What a nanobody needs to bind a putative Se/S carrier domain

The target is a putative Se/S carrier protein-like domain-containing protein from Eubacteriales.

Target sequence: MKKTVFVFGTLTYTQRGREALRRRGILTKIIRTPVQYRNGSCGYSLLVINRVDESVEILRAMNIPVQGVYPADLE

Starting nanobody, numbered sequentially along its chain: QVQLVESGGGVVQPGRSLRLSCAASGSTFGTVLMGWYRQAPGKQRELVASINAINGEINYADSVKGRFTISRDNSKNTMYLQMNSLKPEDTAVYYCYAYVLGNGGRRGWLLDKYWGQGTQVTVSS

Structure prediction before any mutation:
């Protein structure tokens, strides 16, 4: 199963993103942004395992800023 | 930003095939998700197929599984929908779409959604 990392600039945006997804039944994990995806700042990310299509639309619709979207093979 | 242009629609007999193309131009490097919707007369717009541009995962609507194939040619910045074994129920306007991260900023980027103009597919005997 391929995983997707949504990188956020603040914990607030990350938590808002997770809650918006949770309300739609999409469970995610908050992680520290992997070092290779950081852009010189402390950041937080959501690890999304499935239903990425729905997750993208929810984040768009809720106007939650994202710093990047990357593949993940995190363990 | 991003412009999406569909082509390949037309009128065909049941059981035949069509291939739709969606050419993307502009600032497309930040594409996260892309795919196809369709809207038949008197019906709501429905998802047909999608590609996660980040990890390559593909999803299909149940009604088209096994008959339609979505694919992407990154060298041509073009997405395709191969539609085999077409049925009258597939008659609709087909729209390509994409979600793209906008230009970078200190606060992050909002996801933007783009639509093409649509291409008509008519399946009739």
């Amino acid at each position: 199963m391929k995983k997707t990392v949504f990188v956020f600039g603040t914990l607030t945006y990350t938590q808002r993103g997770r809650e918006a997804l949770r309300r739609r039944g999409i469970l995610t994990k908050i992680i520290r942004t992997p070092v290779q995806y950081r852009n010189g700042s402390c950041g937080y990310s959501l690890l999304v395992i499935n239903r990425v299509d729905e997750s993208v639309e929810i984040l768009r619709a809720m106007n939650i800023p994202v710093q990047g979207v990357y593949p993940a093979d995190l363990e | 930003q991003v412009q999406l242009v569909e082509s390949g629609g037309g009128v065909v007999q049941p059981g035949r095939s069509l291939r739709l193309s969606c050419a993307a131009s502009g600032s497309t490097f930040g594409t996260v998700l892309m795919g196809w919707y369709r809207q038949a007369p008197g019906k709501q717009r429905e998802l047909v197929a999608s590609i996660n541009a980040i990890n390559g995962e593909i999803n299909y609507a149940d009604s088209v599984k096994g008959r339609f194939t979505i694919s992407r040619d990154n060298s041509k910045n073009t997405m395709y929908l191969q539609m085999n074994s077409l049925k009258p129920e597939d008659t609709a306007v087909y729209y390509c779409y994409a979600y793209v991260l906008g230009n970078g900023g200190r606060r992050g980027w909002l996801l933007d959604k783009y639509w093409g103009q649509g291409t008509q597919v008519t399946v009739s005997s």

Every structure and binding effect here is a computer prediction, with nothing measured.

Round 1. Is leucine 101 to proline, in CDR3, likely to make the binder stickier toward the target? Prediction: No, likely less sticky. Leu101 rests on the target's strand residues Val66 and Gly68, whereas proline finds no lasting contact. The binder's Trp109 moves onto those residues, but its Tyr99 loses a hydrogen bond to target Glu57. Proline's short, rigid ring probably cannot fill the space as leucine does. The starting design remains the incumbent, the best so far.

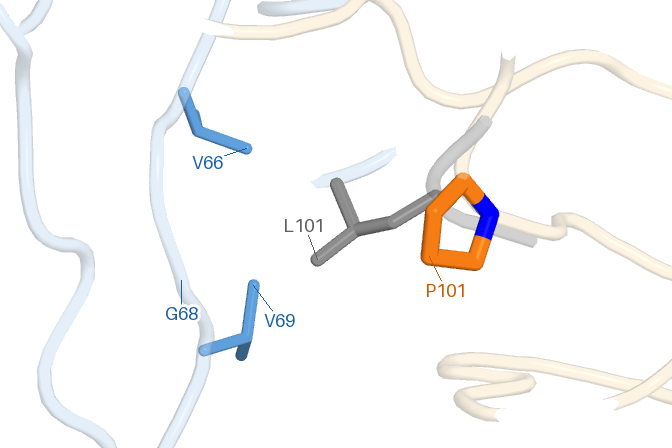
Leucine 101 to proline beside target Val66, Gly68 and Val69, with the old side chain gray, the new one orange and target residues blue. These views use one predicted model apiece and draw its polar contacts as dashes; some don't hold up in repeat predictions, and the text doesn't count them.

Round 2. Does the variant with leucine 33 to isoleucine and tyrosine 99 to arginine show enhanced affinity over the incumbent? Prediction: No, greatly diminished. In the incumbent, both residues face a target helix: Leu33 of CDR1 lies against Asp53 and Val56, while Tyr99 of CDR3 covers Val56, Glu57 and Arg60 and hydrogen-bonds to Glu57. The variant has no reliable docked position, and this round alone cannot say which swap is responsible.

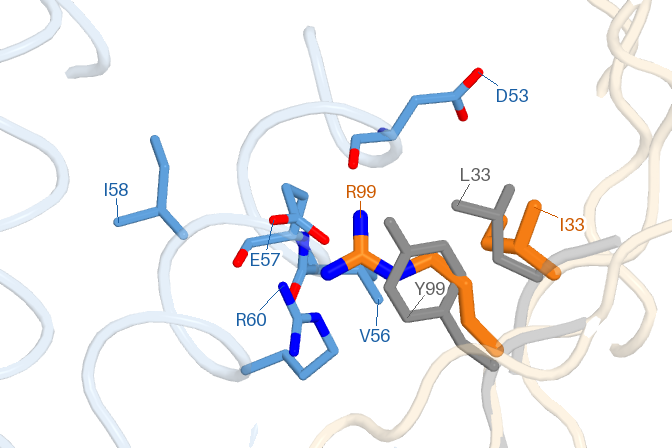
Tyrosine 99 to arginine and leucine 33 to isoleucine, overlaid on the earlier pose near target Asp53, Val56, Glu57 and Arg60.

Round 3. Should we expect leucine 33 to methionine with tyrosine 99 to serine to keep, gain or lose binding? Prediction: Likely to lose a great deal. Met33 keeps leucine's contacts and also reaches target Val52, but little Ser99 only grazes Val56 and Glu57. The binder's Lys113 gains a salt bridge to Glu57, while its Ser50 loses a hydrogen bond to target Asp53. The missing ring is a plausible cause, though the swaps are not separated.

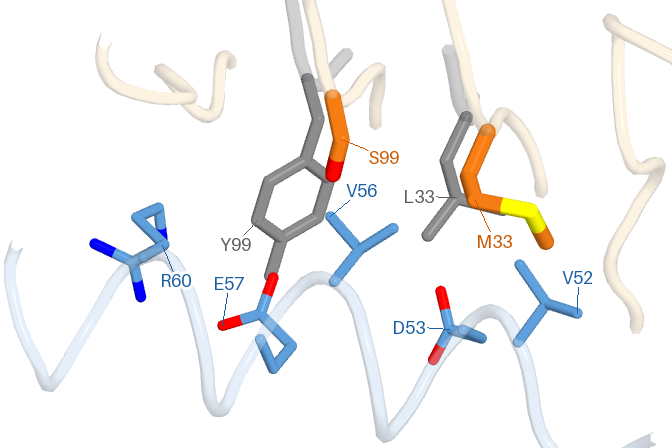
Leucine 33 to methionine and tyrosine 99 to serine, with target Val52, Asp53, Val56, Glu57 and Arg60.

Round 4. Does tyrosine 99 to arginine, by itself, give better affinity than the incumbent has? Prediction: No, far poorer affinity. No convincing complex emerges, so this swap suffices to produce the kind of loss seen in round 2. Arginine might seem a natural partner for target Glu57, but it presumably replaces the ring's packing on Val56 poorly and brings positive charge close to target Arg60.

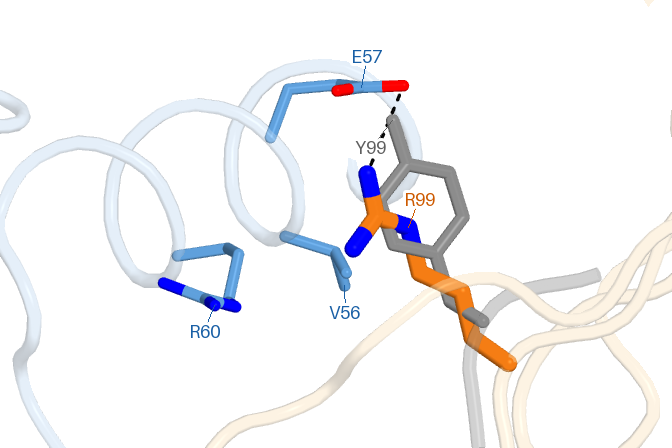
Tyrosine 99 to arginine near target Val56, Glu57 and Arg60.

Round 5. Does tryptophan 109 to glycine, in CDR3, make a better or a worse binder? Prediction: A better binder. Trp109 packs against target Gln67 and makes a backbone-to-backbone hydrogen bond with Val66. Glycine gives up the packing but keeps the bond, which needs no side chain. Perhaps a smaller, more flexible residue lets the loop settle more easily along the strand. This variant becomes the incumbent.

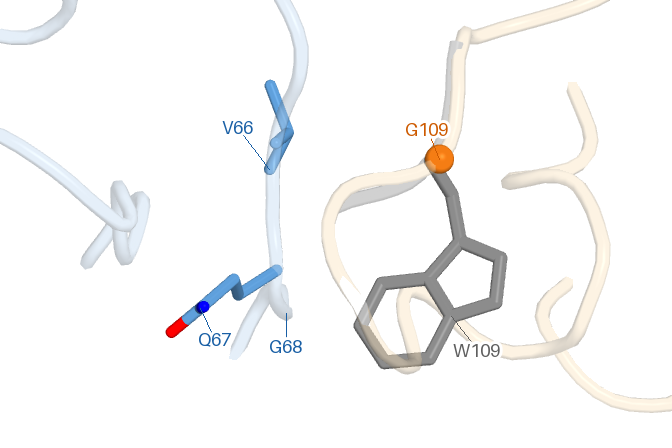
Tryptophan 109 to glycine beside target Val66, Gln67 and Gly68.

Round 6. Would glycine 105 to arginine, glycine 109 to threonine and leucine 110 to phenylalanine improve our hit? Prediction: No, a setback. Arg105 merely brushes target Gln67, and Thr109 keeps the backbone bond to Val66. Phe110 extends leucine's contacts with target Asn63 and Pro65 to Arg60 and Ile64. New hydrogen bonds appear elsewhere, but the binder's Tyr99 loses its bond to Glu57 and Leu111 stops packing against Arg60. Together, the bulkier residues may disturb the fit on the helix.

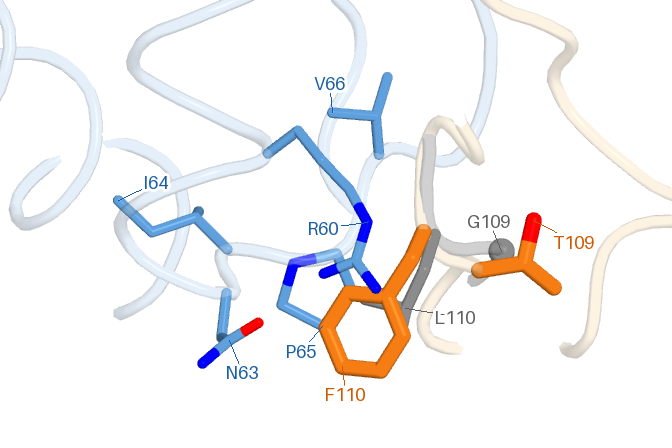
Leucine 110 to phenylalanine and glycine 109 to threonine, with target Arg60 and Asn63 through Val66.

Round 7. Are valine 32 to alanine and glycine 104 to glutamine likely to make the binder stickier? Prediction: No, likely much less sticky. Val32 of CDR1 touches target Val69, a hydrophobic contact that the shorter alanine does not hold. Gln104 packs against target Gln67 and bonds to its backbone, and the binder's Asp112 gains a salt bridge to Arg60. Yet Tyr99 loses its bond to Glu57, Leu101 leaves Gly68, and Leu111 leaves Arg60. The new contacts seem a poor trade, whichever swap drives the shift.

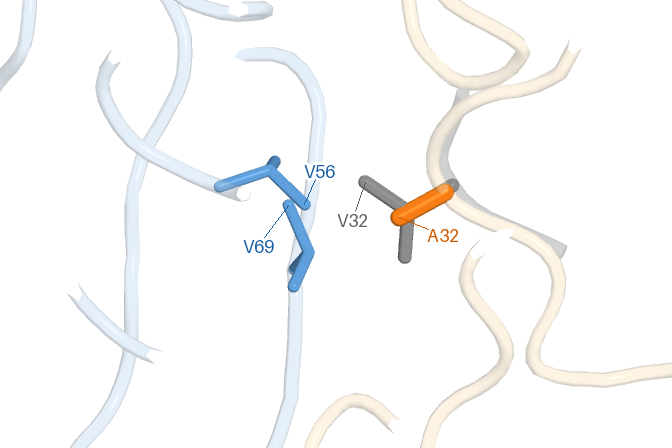
Valine 32 to alanine near target Val56 and Val69.

Round 8. Does the leucine 111 to isoleucine variant show enhanced affinity over the incumbent? Prediction: No, comparable. Leu111 of CDR3 leans on the target helix at Leu59 and Arg60, and isoleucine leans on Val56 and Arg60. Either hydrophobic shape appears to suit this patch, so the incumbent stays.

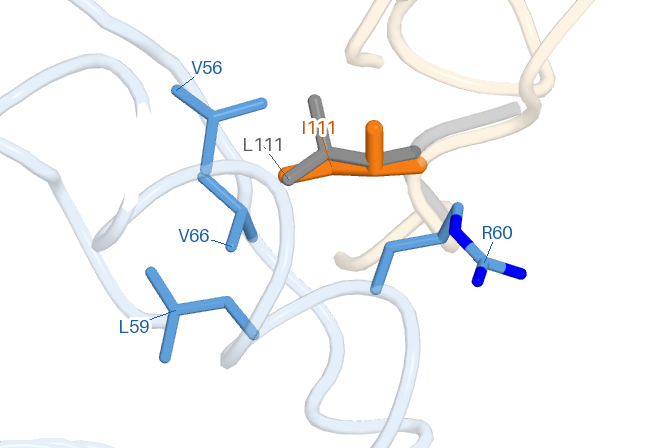
Leucine 111 to isoleucine beside target Val56, Leu59, Arg60 and Val66.

Round 9. Is a variant with glycine 104 to leucine, glycine 108 to serine and leucine 111 to glutamate expected to keep, gain or lose binding? Prediction: Likely to lose it heavily. No trustworthy pose remains. The two glycines only skim the target, around Gln67, but may give CDR3 the freedom to bend. Glutamate puts a charge where leucine meets target Leu59 and the stalk of Arg60. Any of these changes could contribute.

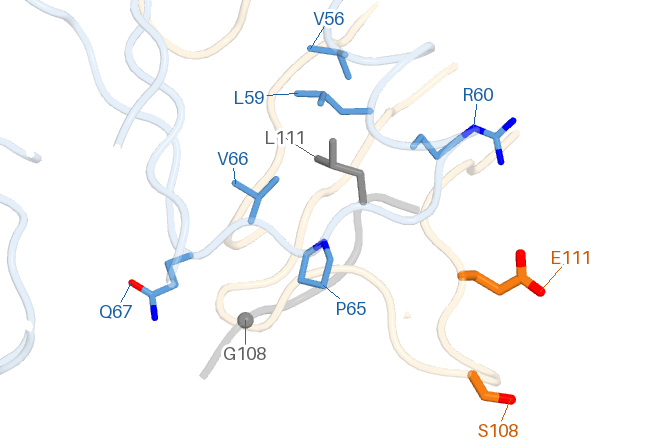
Leucine 111 to glutamate and glycine 108 to serine, overlaid on the earlier pose near target Val56, Leu59, Arg60 and Pro65 through Gln67.

Round 10. Do valine 32 to isoleucine and arginine 106 to glycine give better affinity than the incumbent has? Prediction: No, about equal affinity. Ile32 meets target Val69 just as valine does. In CDR3, Arg106 hardly reaches target Gln67, whereas Gly106 hydrogen-bonds to it through the backbone. That bond brings no net gain in this pairing, and neither swap is kept.

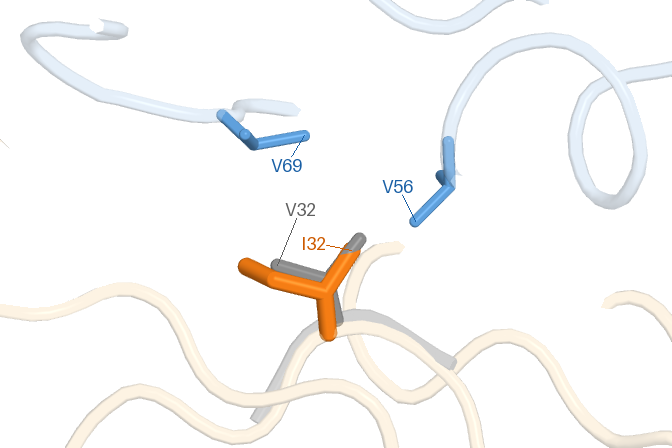
Valine 32 to isoleucine near target Val56 and Val69.

Round 11. Does leucine 33 to isoleucine, together with arginine 106 to glycine, make a better or a worse binder? Prediction: A better binder. Ile33 keeps leucine's contacts with target Asp53 and Val56, and Gly106 again bonds to Gln67. Comparison with round 10 hints that isoleucine fits the helix more snugly, but its partners are unchanged and neither swap is tested alone. Both enter the new incumbent.

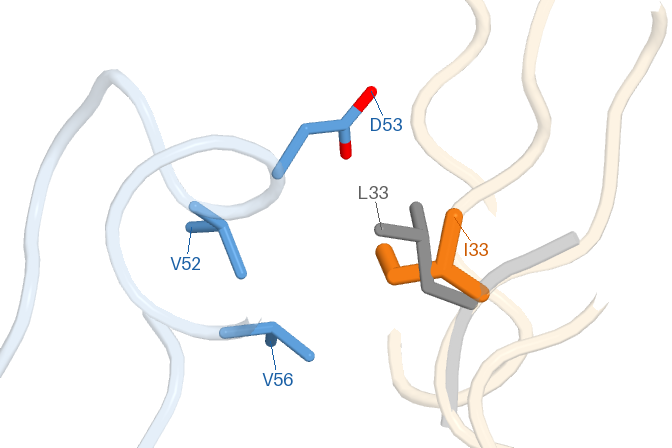
Leucine 33 to isoleucine beside target Val52, Asp53 and Val56.

Round 12. Would tyrosine 99 to serine with leucine 110 to phenylalanine improve our hit? Prediction: No, a setback. Serine again surrenders the ring's packing and its hydrogen bond to target Glu57. Phe110 adds target Ile64 to its contacts, the binder's Ile33 reaches Val52, and its Lys113 forms a salt bridge with Glu57. These additions apparently fall short of replacing tyrosine.

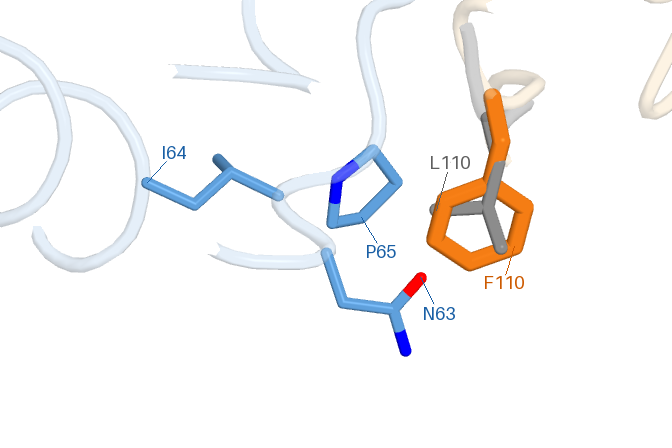
Leucine 110 to phenylalanine beside target Asn63, Ile64 and Pro65.

Round 13. Is tyrosine 99 to serine alone likely to make the binder stickier? Prediction: No, likely far less sticky. Without the ring across target Val56, Glu57 and Arg60, the binder finds no dependable pose. Serine has a hydroxyl too, but probably lacks the reach and surface to use it here. The milder loss in round 12 suggests that Phe110 partly cushions this swap.

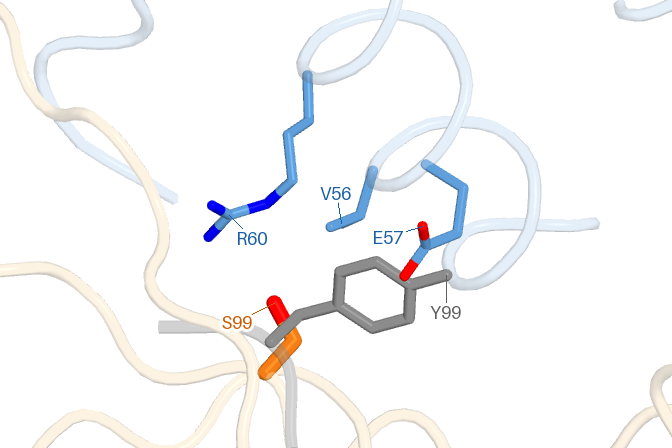
Tyrosine 99 to serine near target Val56, Glu57 and Arg60.

Round 14. Does the arginine 107 to leucine variant show enhanced affinity over the incumbent? Prediction: No, comparable. Arg107 of CDR3 makes only glancing contact with target Gly9, Tyr13, Pro65 and Gln67. Leucine settles against Gly9 and Tyr13, but this outlying patch seems to offer little reward. Arginine stays.

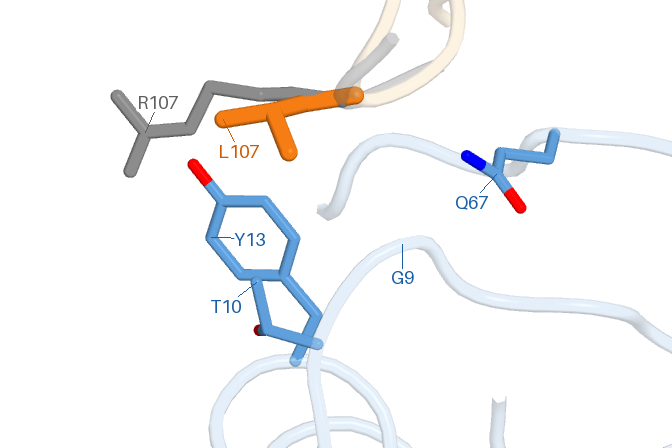
Arginine 107 to leucine near target Gly9, Thr10, Tyr13 and Gln67.

Round 15. Should tyrosine 99 to leucine with leucine 110 to tyrosine keep, gain or lose binding? Prediction: Likely to lose much of it. Leu99 still touches target Val56 and Glu57, but misses Arg60 and has no hydroxyl to offer Glu57. Tyr110 adds target Ile64, and the binder's Lys113 moves in on Glu57 and Arg60. Hydrophobic bulk alone seems insufficient at position 99, although Tyr110 may share the blame.

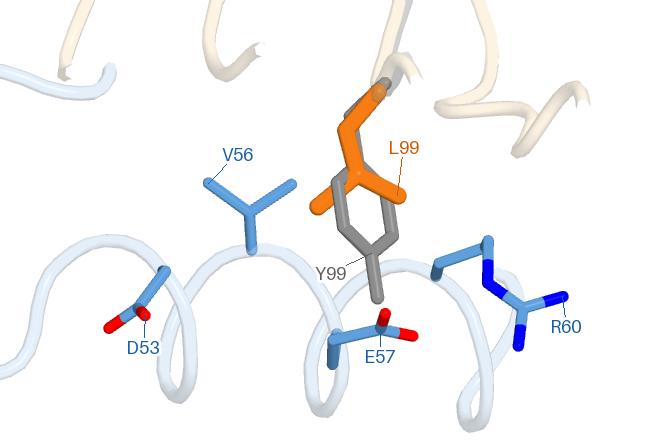
Tyrosine 99 to leucine beside target Asp53, Val56, Glu57 and Arg60.

Round 16. Do asparagine 55 to threonine, glycine 102 to valine and leucine 111 to isoleucine give better affinity than the incumbent has? Prediction: Yes, better affinity. In CDR2, Thr55 trades asparagine's hydrogen bonds with target Lys2 and Thr4 for packing against Lys2 and Lys3. Ile111 keeps Val56 and Arg60. Val102, like glycine, has no stable target contact, though it might stiffen CDR3, where Gly105 gains a backbone-to-backbone bond with target Gln67. Ile111 alone was neutral in an earlier design, but the credit cannot be assigned. All three join the incumbent.

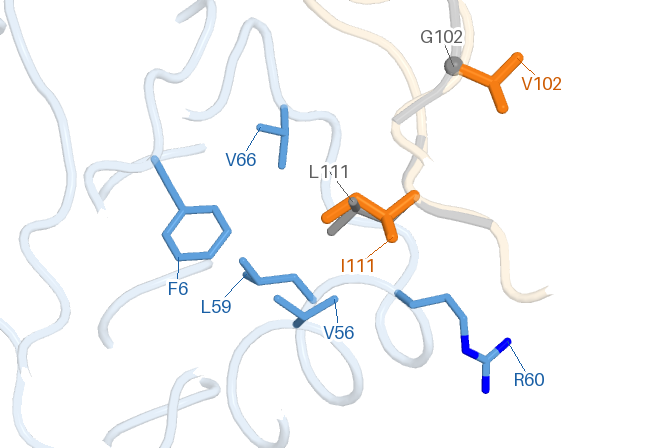
Leucine 111 to isoleucine and glycine 102 to valine, with target Phe6, Val56, Leu59, Arg60 and Val66.

Round 17. Do isoleucine 33 to arginine, serine 50 to arginine and threonine 55 to serine make a better or a worse binder? Prediction: A much worse binder. No credible complex forms. In the incumbent, Ile33 and CDR2's Ser50 both meet target Asp53, the latter by a hydrogen bond. Despite the attractive charge, two long arginines may crowd this spot and spoil the packing on Val56. Ser55 also lacks threonine's methyl group, so the causes remain entangled.

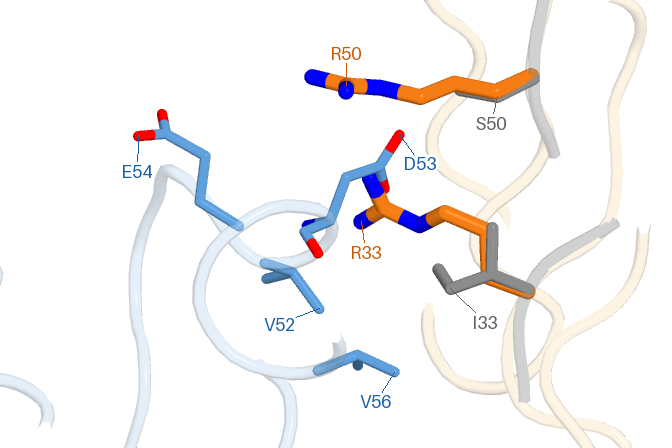
Isoleucine 33 to arginine and serine 50 to arginine, overlaid on the earlier pose near target Val52, Asp53, Glu54 and Val56.

Round 18. Would glycine 108 to proline improve our hit? Prediction: No, it's a lateral change. Both residues sit lightly beside target Pro65, Val66 and Gln67. With proline, the binder's Gly105 and Gly106 lose their backbone bonds to Gln67. Either added rigidity offsets that loss or those bonds matter little; the contacts cannot tell us which. The incumbent stands.

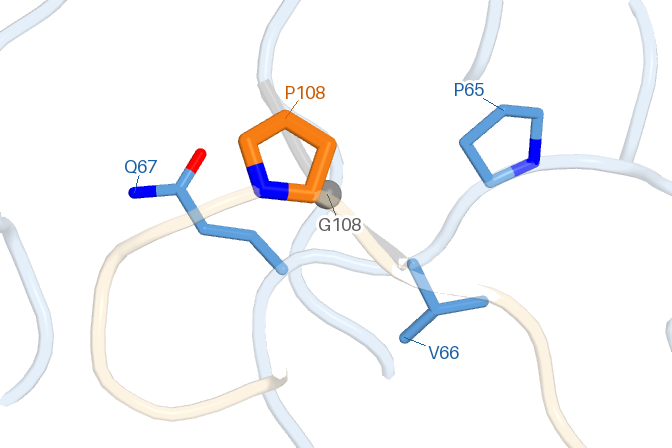
Glycine 108 to proline beside target Pro65, Val66 and Gln67.

The overall best is the round 16 design, which carries Ile33, Thr55, Val102, Gly106, Gly109 and Ile111. It is predicted to bind far better than the starting nanobody, with a confidently modelled interface.

Final sequence: QVQLVESGGGVVQPGRSLRLSCAASGSTFGTVIMGWYRQAPGKQRELVASINAITGEINYADSVKGRFTISRDNSKNTMYLQMNSLKPEDTAVYYCYAYVLVNGGGRGGLIDKYWGQGTQVTVSS

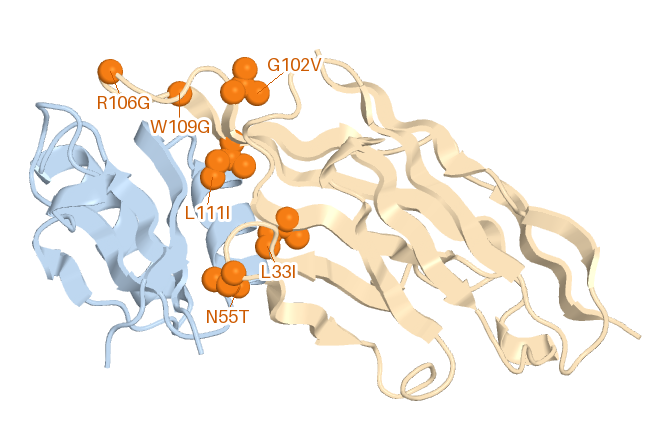
The final complex, with the target pale blue, the binder pale orange and side chains that differ from the start as orange spheres.

So what does this target want? On its helix, the predictions favor tyrosine at binder position 99 above all, with the ring across Val56, Glu57 and Arg60 and a hydrogen bond to Glu57. They favor medium-sized hydrophobic residues around it, with isoleucine at 33 and leucine or isoleucine at 111, while small, polar Ser50 meets target Asp53.

Along the target's Val66 to Pro71 strand, the favored designs place valine or isoleucine at binder position 32, isoleucine at 54 and leucine at 101, with Leu110 on the adjoining loop. Glycines at 105, 106 and 109 supply backbone hydrogen bonds, and glycine is preferred to tryptophan at 109. Near the target's N-terminus, binder Asn52 bonds to Thr4 and Thr55 packs against Lys2 and Lys3. Positions 107 and 108 tolerate the swaps tried.

The predictions argue against replacing Tyr99 or putting proline at 101. Less directly, since these swaps come in combinations, they discourage alanine at 32, charged residues at 33, 50 or 111, and larger side chains at 104. Extra contacts, even salt bridges, are not predicted to make up for losing the central packing on the helix.